# Mutating a nanobody against the B5 domain of phenylalanine–tRNA ligase

The target is the B5 domain of the phenylalanine–tRNA ligase beta subunit from *Nitrobacter winogradskyi*.

Target sequence: PEDRVIDFPLSEIKRLAAIDVPLVEVRRILGHLGFMVAGSGPVVKVAIPTWRTDVQGKADLVEEIVRIVGVDKVPM

Starting nanobody, numbered sequentially along the chain: QVQLVESGGGLVQAGGSLRLSCAASGFTIDDVFLYWYRQAPGKEREWVAAIDTFIGTTRYADSVKGRFTISRDNAKNTVYLQMNSLKPEDTAVYYCNVRRFDDSGGKYEYWGQGTQVTVSA

Every structure and outcome here is predicted, and none is measured.

## Asp31 to Arg

The first mutant has arginine in place of Asp31, a CDR1 residue that salt-bridges target Arg27, contacts Ala38 and hydrogen-bonds to the Gly39 backbone. The predicted verdict is strongly detrimental. No reliable binding mode emerges, plausibly because two positive charges now meet.

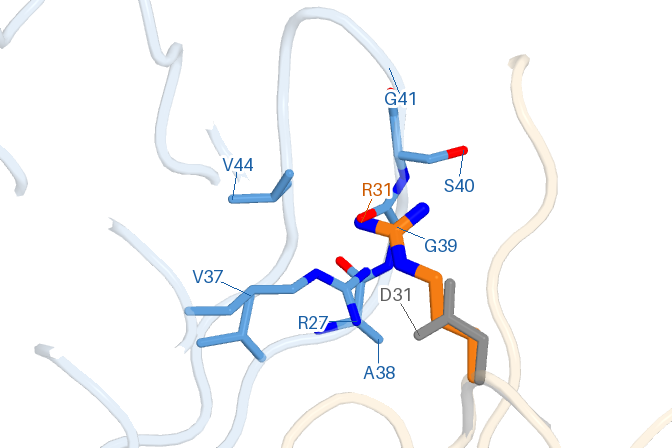
Arginine in place of Asp31, overlaid on the baseline pose near target Arg27 and Gly39 (old side chain gray, new orange, target blue). Here and below, any dashes link polar atoms that lie close in one sampled model; the text follows the consensus of the predictions, so the two can differ.

## Ala50 to Val, Phe54 to Tyr, Arg59 to Ser

In CDR2 we put valine in place of Ala50, tyrosine in place of Phe54 and serine in place of Arg59. Ala50 touches target Met36, and Phe54 touches Arg27. Arg59 salt-bridges Asp3, hydrogen-bonds to the Gly34 and Ala47 backbones, and lies against Met36, Pro49 and Trp51.

Predicted affinity falls sharply. The model cannot place the binder with confidence; I suspect the loss of Arg59's network, though the mutations are confounded.

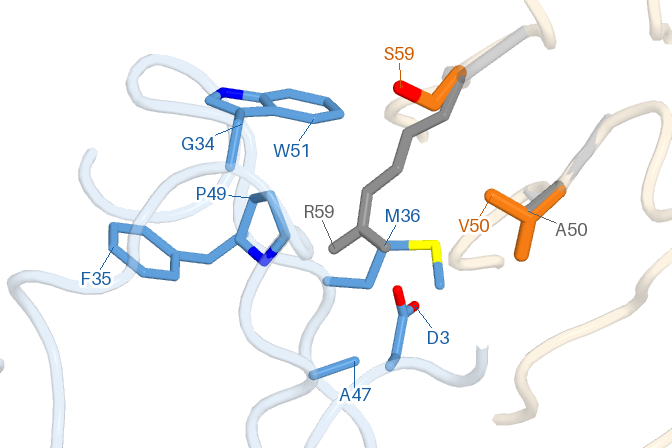
Binder Ser59 and Val50 overlaid on the baseline pose, near target Asp3, Met36 and Trp51.

## Tyr35 to Lys, Asp52 to Ile

Next come lysine in place of Tyr35 and isoleucine in place of Asp52. Both original residues touch target Met36, and they hydrogen-bond to Asp3 and the Val37 backbone, respectively. This mutant is expected to bind much less tightly. Its pose is uncertain, and either lost bonding group could be responsible.

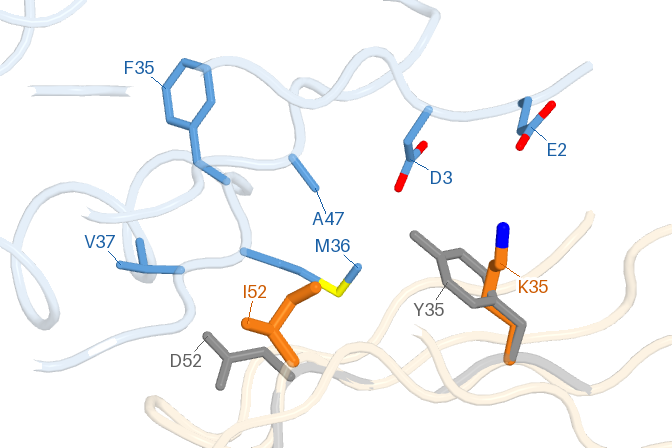
Binder Lys35 and Ile52 overlaid on the baseline pose, near target Asp3, Met36 and Val37.

## Phe33 to Trp, Arg59 to Met

Here we have tryptophan in place of Phe33 and methionine in place of Arg59. CDR1's Phe33 rests on target strand residues Val5, Met36, Val37, Ala38, Lys45 and Ala47, while Arg59 holds Asp3. The result is predicted to be a far poorer binder than the baseline. It finds no dependable pose, perhaps because a bulkier ring compounds a lost salt bridge.

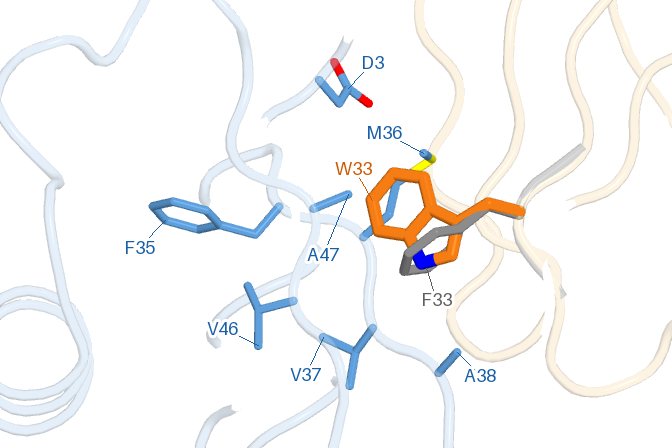
Binder Trp33 overlaid on the baseline pose, near target Met36, Val37 and Ala47.

## Phe33 to Tyr, Phe101 to Tyr

Consider tyrosine in place of both Phe33 and CDR3's Phe101, which share target Val5, Ala38 and Lys45. Predicted affinity is greatly lowered. No convincing complex forms, and burying a hydroxyl at either position may be costly.

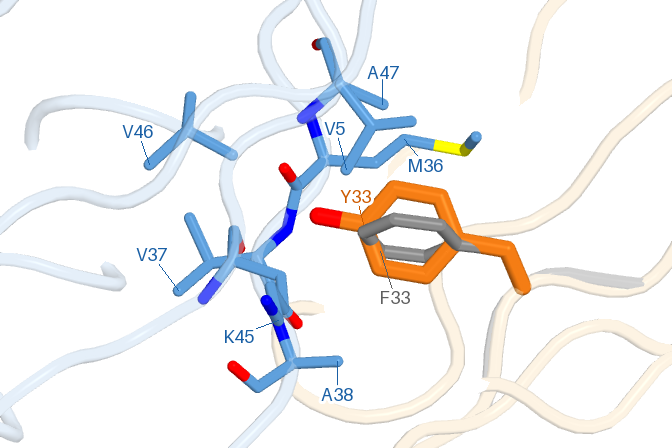
Binder Tyr33 overlaid on the baseline pose, near target Val5, Ala38 and Lys45.

## Arg99 to Met

This mutant has methionine in place of Arg99, which salt-bridges target Glu2 from CDR3. The predicted verdict is beneficial, making it the new baseline. Met99 gives up the salt bridge and only grazes Val5, so the contacts do not explain the gain.

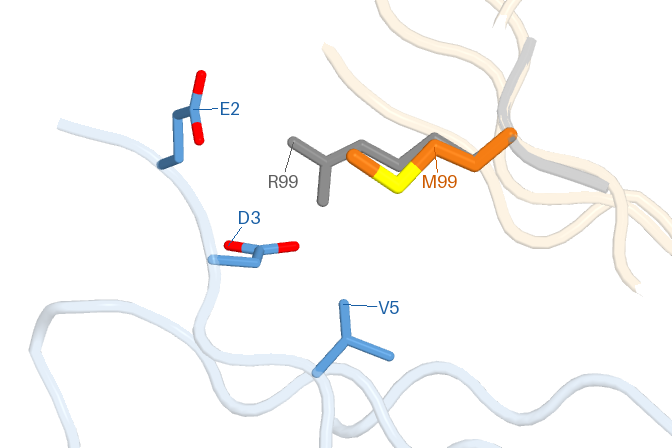
Methionine in place of Arg99, near target Glu2, Asp3 and Val5.

## Asp31 to Glu, Thr57 to Val, Gly105 to Asp

Now we put glutamate in place of Asp31, valine in place of Thr57 and aspartate in place of Gly105. Asp31 meets target Ala38 and Gly39, Thr57 touches Gly34 and Met36, and Gly105 brushes Lys45. Together these sharply reduce predicted affinity. Without a trustworthy pose, I cannot single out a cause.

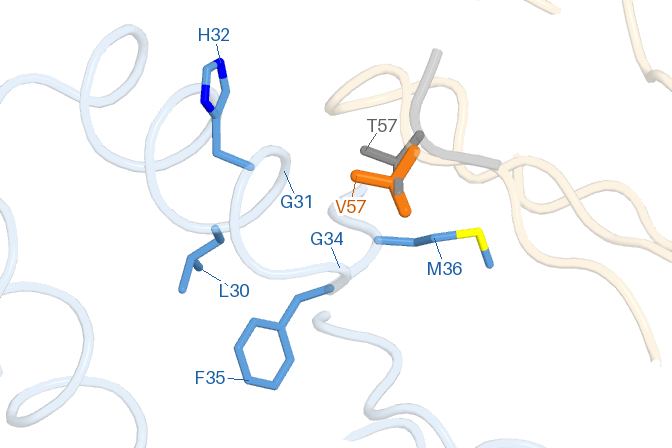
Binder Val57 overlaid on the baseline pose, near target Gly31, Gly34 and Met36.

## Asn97 to Asp, Lys107 to Glu

We next have aspartate in place of Asn97 and glutamate in place of Lys107, two CDR3 residues without stable target contacts. The mutant is predicted to bind more tightly, and both mutations are carried forward.

Glu107 salt-bridges target Lys45, though it also approaches the like-charged Asp7. Asp97 grazes Pro1, which binder Tyr35 and Tyr37 now touch, and Phe33 reaches target Val46. The new charge pair is a plausible explanation, but neither mutation is tested alone.

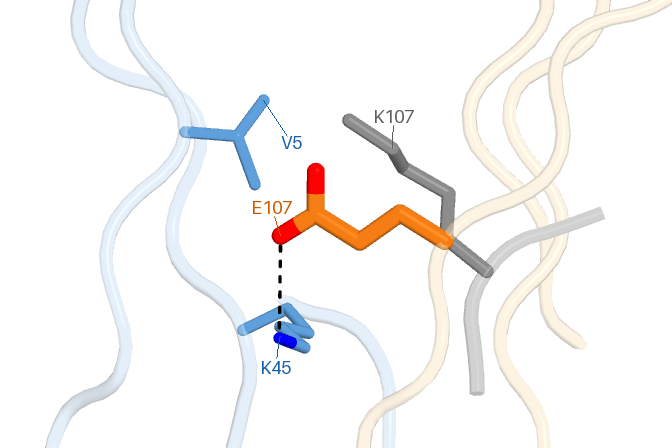
Glutamate in place of Lys107, near target Val5 and Lys45.

## Glu107 to Leu

Take leucine in place of Glu107, the partner of target Lys45. This is expected to be a much poorer binder than the baseline. The pose becomes unreliable, suggesting that the salt bridge outweighs any repulsion from Asp7.

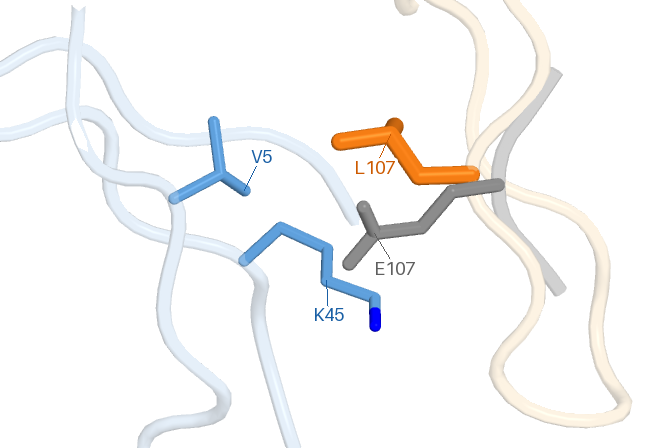
Binder Leu107 overlaid on the baseline pose, near target Val5 and Lys45.

## Glu107 to Trp

Consider instead tryptophan in place of Glu107, again facing target Lys45. Predicted affinity is greatly lowered. With no settled pose here either, a large ring seems no substitute for the negative charge.

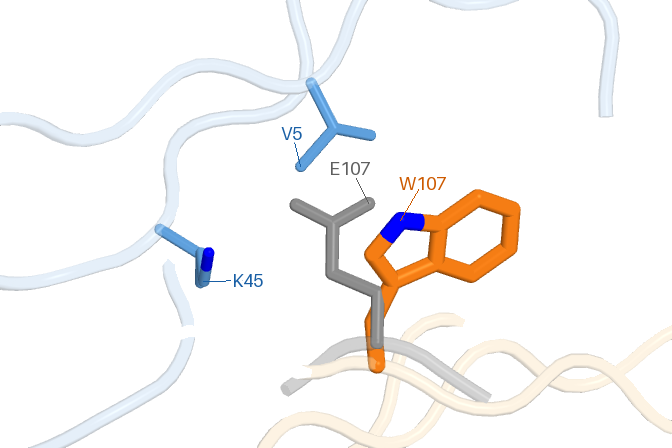
Binder Trp107 overlaid on the baseline pose, near target Val5 and Lys45.

## Tyr35 to Asp, Ala50 to Pro, Asp52 to Gln

This mutant has aspartate in place of Tyr35, proline in place of Ala50 and glutamine in place of Asp52, all residues touching target Met36. The predicted verdict is strongly detrimental. No clear binding mode remains; Asp35 could repel target Asp3, or proline could distort the binder's strand.

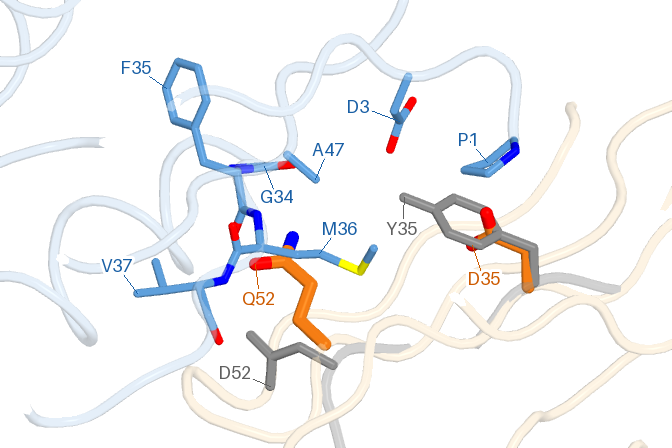
Binder Asp35 and Gln52 overlaid on the baseline pose, near target Asp3, Met36 and Val37.

## Phe33 to Gly, Ala50 to Tyr

With glycine in place of Phe33 and tyrosine in place of Ala50, we again alter two neighbors of target Met36. The pair sharply reduces predicted affinity. The binder cannot be placed reliably, perhaps because one mutation leaves a cavity while the other crowds Met36.

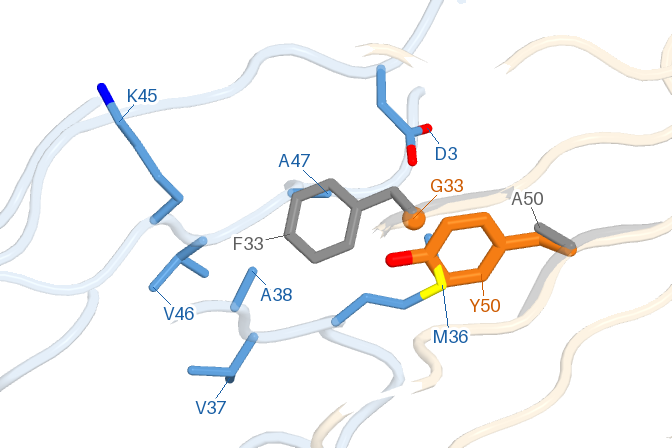
Binder Gly33 and Tyr50 overlaid on the baseline pose, near target Met36 and Ala47.

## Phe33 to Trp

Now we try tryptophan in place of Phe33 alone, against the target's strands. It is predicted to leave the nanobody binding less tightly. Trp33 keeps the old contacts and adds a hydrogen bond to the Val37 backbone, and binder Tyr37 reaches Glu2. However, Asp31 loses Ala38 and Gly39, and Phe101 loses Val5, so the larger ring seems to displace its neighbors.

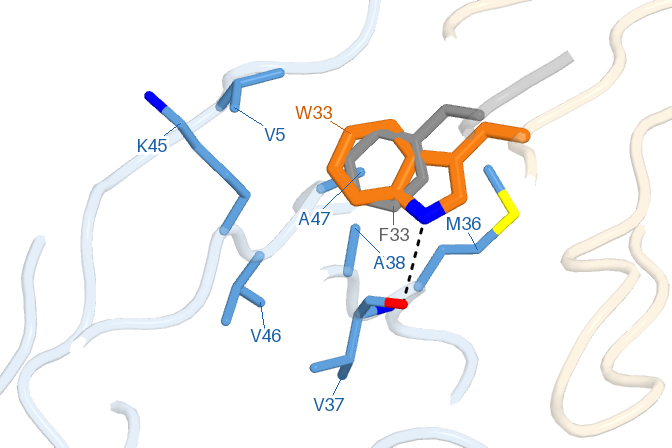
Tryptophan in place of Phe33, near target Val5, Met36, Val37 and Ala38.

## Phe54 to Leu, Ile55 to Gly, Met99 to Lys

Here we put leucine in place of Phe54, glycine in place of Ile55 and lysine in place of Met99. The first two positions lie against Arg27 on the target's helix, and Met99 touches Pro1. This is predicted to be a better binder, and it becomes the baseline.

Leu54 retains Arg27, Gly55 hardly reaches it, and Lys99 restores the Glu2 salt bridge. Asp31 loses its salt bridge to Arg27, and binder Tyr35 and Tyr37 release Pro1. The restored pairing may help, but Arg99 had it too, and no mutation here is isolated.

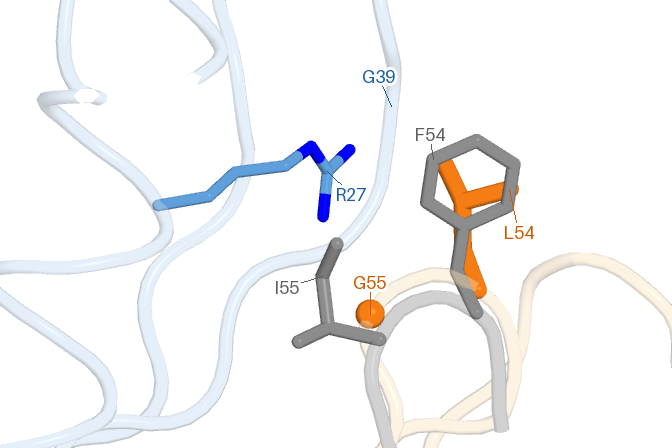
Leucine in place of Phe54 and glycine in place of Ile55, near target Arg27 and Gly39.

## Phe33 to Val

Consider valine in place of Phe33, whose ring spans the target's strands. Predicted affinity is greatly lowered. Val33 reaches only Met36 and the binder shifts, with Tyr35 and Ala50 losing Met36 and Arg59 losing its bond to Ala47. Valine appears too small to anchor the pose.

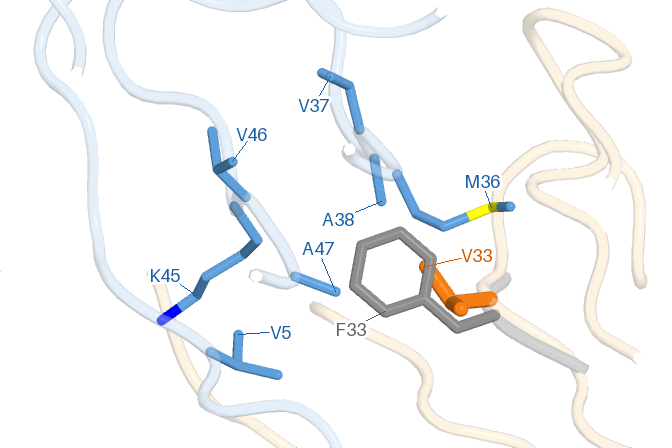
Valine in place of Phe33, near target Val5, Met36, Ala38 and Ala47.

## Arg59 to Gln

This mutant has glutamine in place of Arg59, the partner of target Asp3. The predicted verdict is detrimental. Gln59 keeps the Gly34 bond and touches Met36, Pro49 and Trp51, but loses Asp3 and Ala47. New contacts from binder Tyr37 to Glu2 and Thr57 to Gly34 apparently cannot replace arginine's charge and reach.

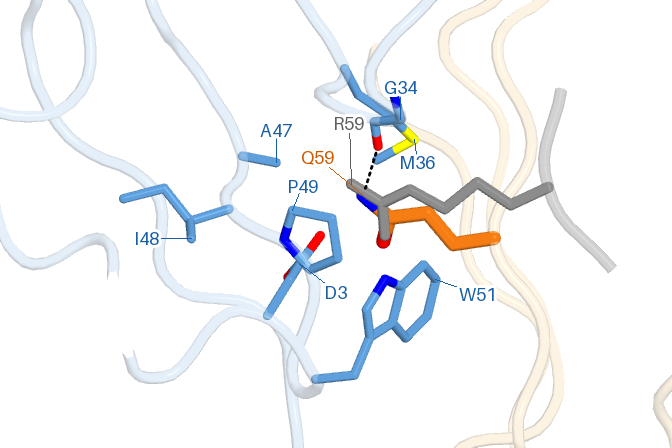
Glutamine in place of Arg59, near target Asp3, Gly34, Ala47 and Trp51.

## The final design

The best design carries Leu54, Gly55, Asp97, Lys99 and Glu107. It is predicted to bind far better than the starting nanobody, with a confidently modelled interface.

Final sequence: QVQLVESGGGLVQAGGSLRLSCAASGFTIDDVFLYWYRQAPGKEREWVAAIDTLGGTTRYADSVKGRFTISRDNAKNTVYLQMNSLKPEDTAVYYCDVKRFDDSGGEYEYWGQGTQVTVSA

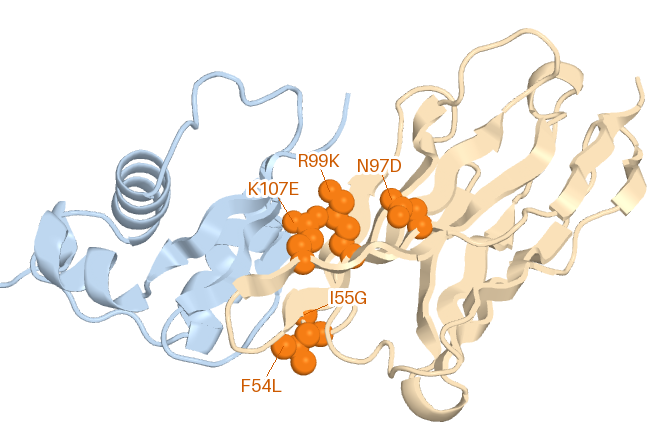
The final complex, with the target pale blue, the binder pale orange and mutated side chains as orange spheres.

## What this target wants

The predictions favor phenylalanine at binder position 33, covering the strand surface around target Met36; tryptophan fits less well and valine much less. They favor arginine at 59, pairing with Asp3 and bonding to the target backbone.

Aspartate suits 31, where it bonds to Gly39, and arginine should be avoided there. Glutamate at 107 is strongly preferred to leucine or tryptophan, although its Lys45 salt bridge is not evident in the final model, where binder Gly105 bonds to that lysine.

Tyr35, Ala50 and Asp52 around target Met36, and Phe101 beside Phe33, look worth keeping, though they change only in combinations. Positions 54, 55 and 99 are more accommodating, with the best predicted set being leucine, glycine and a lysine facing target Glu2.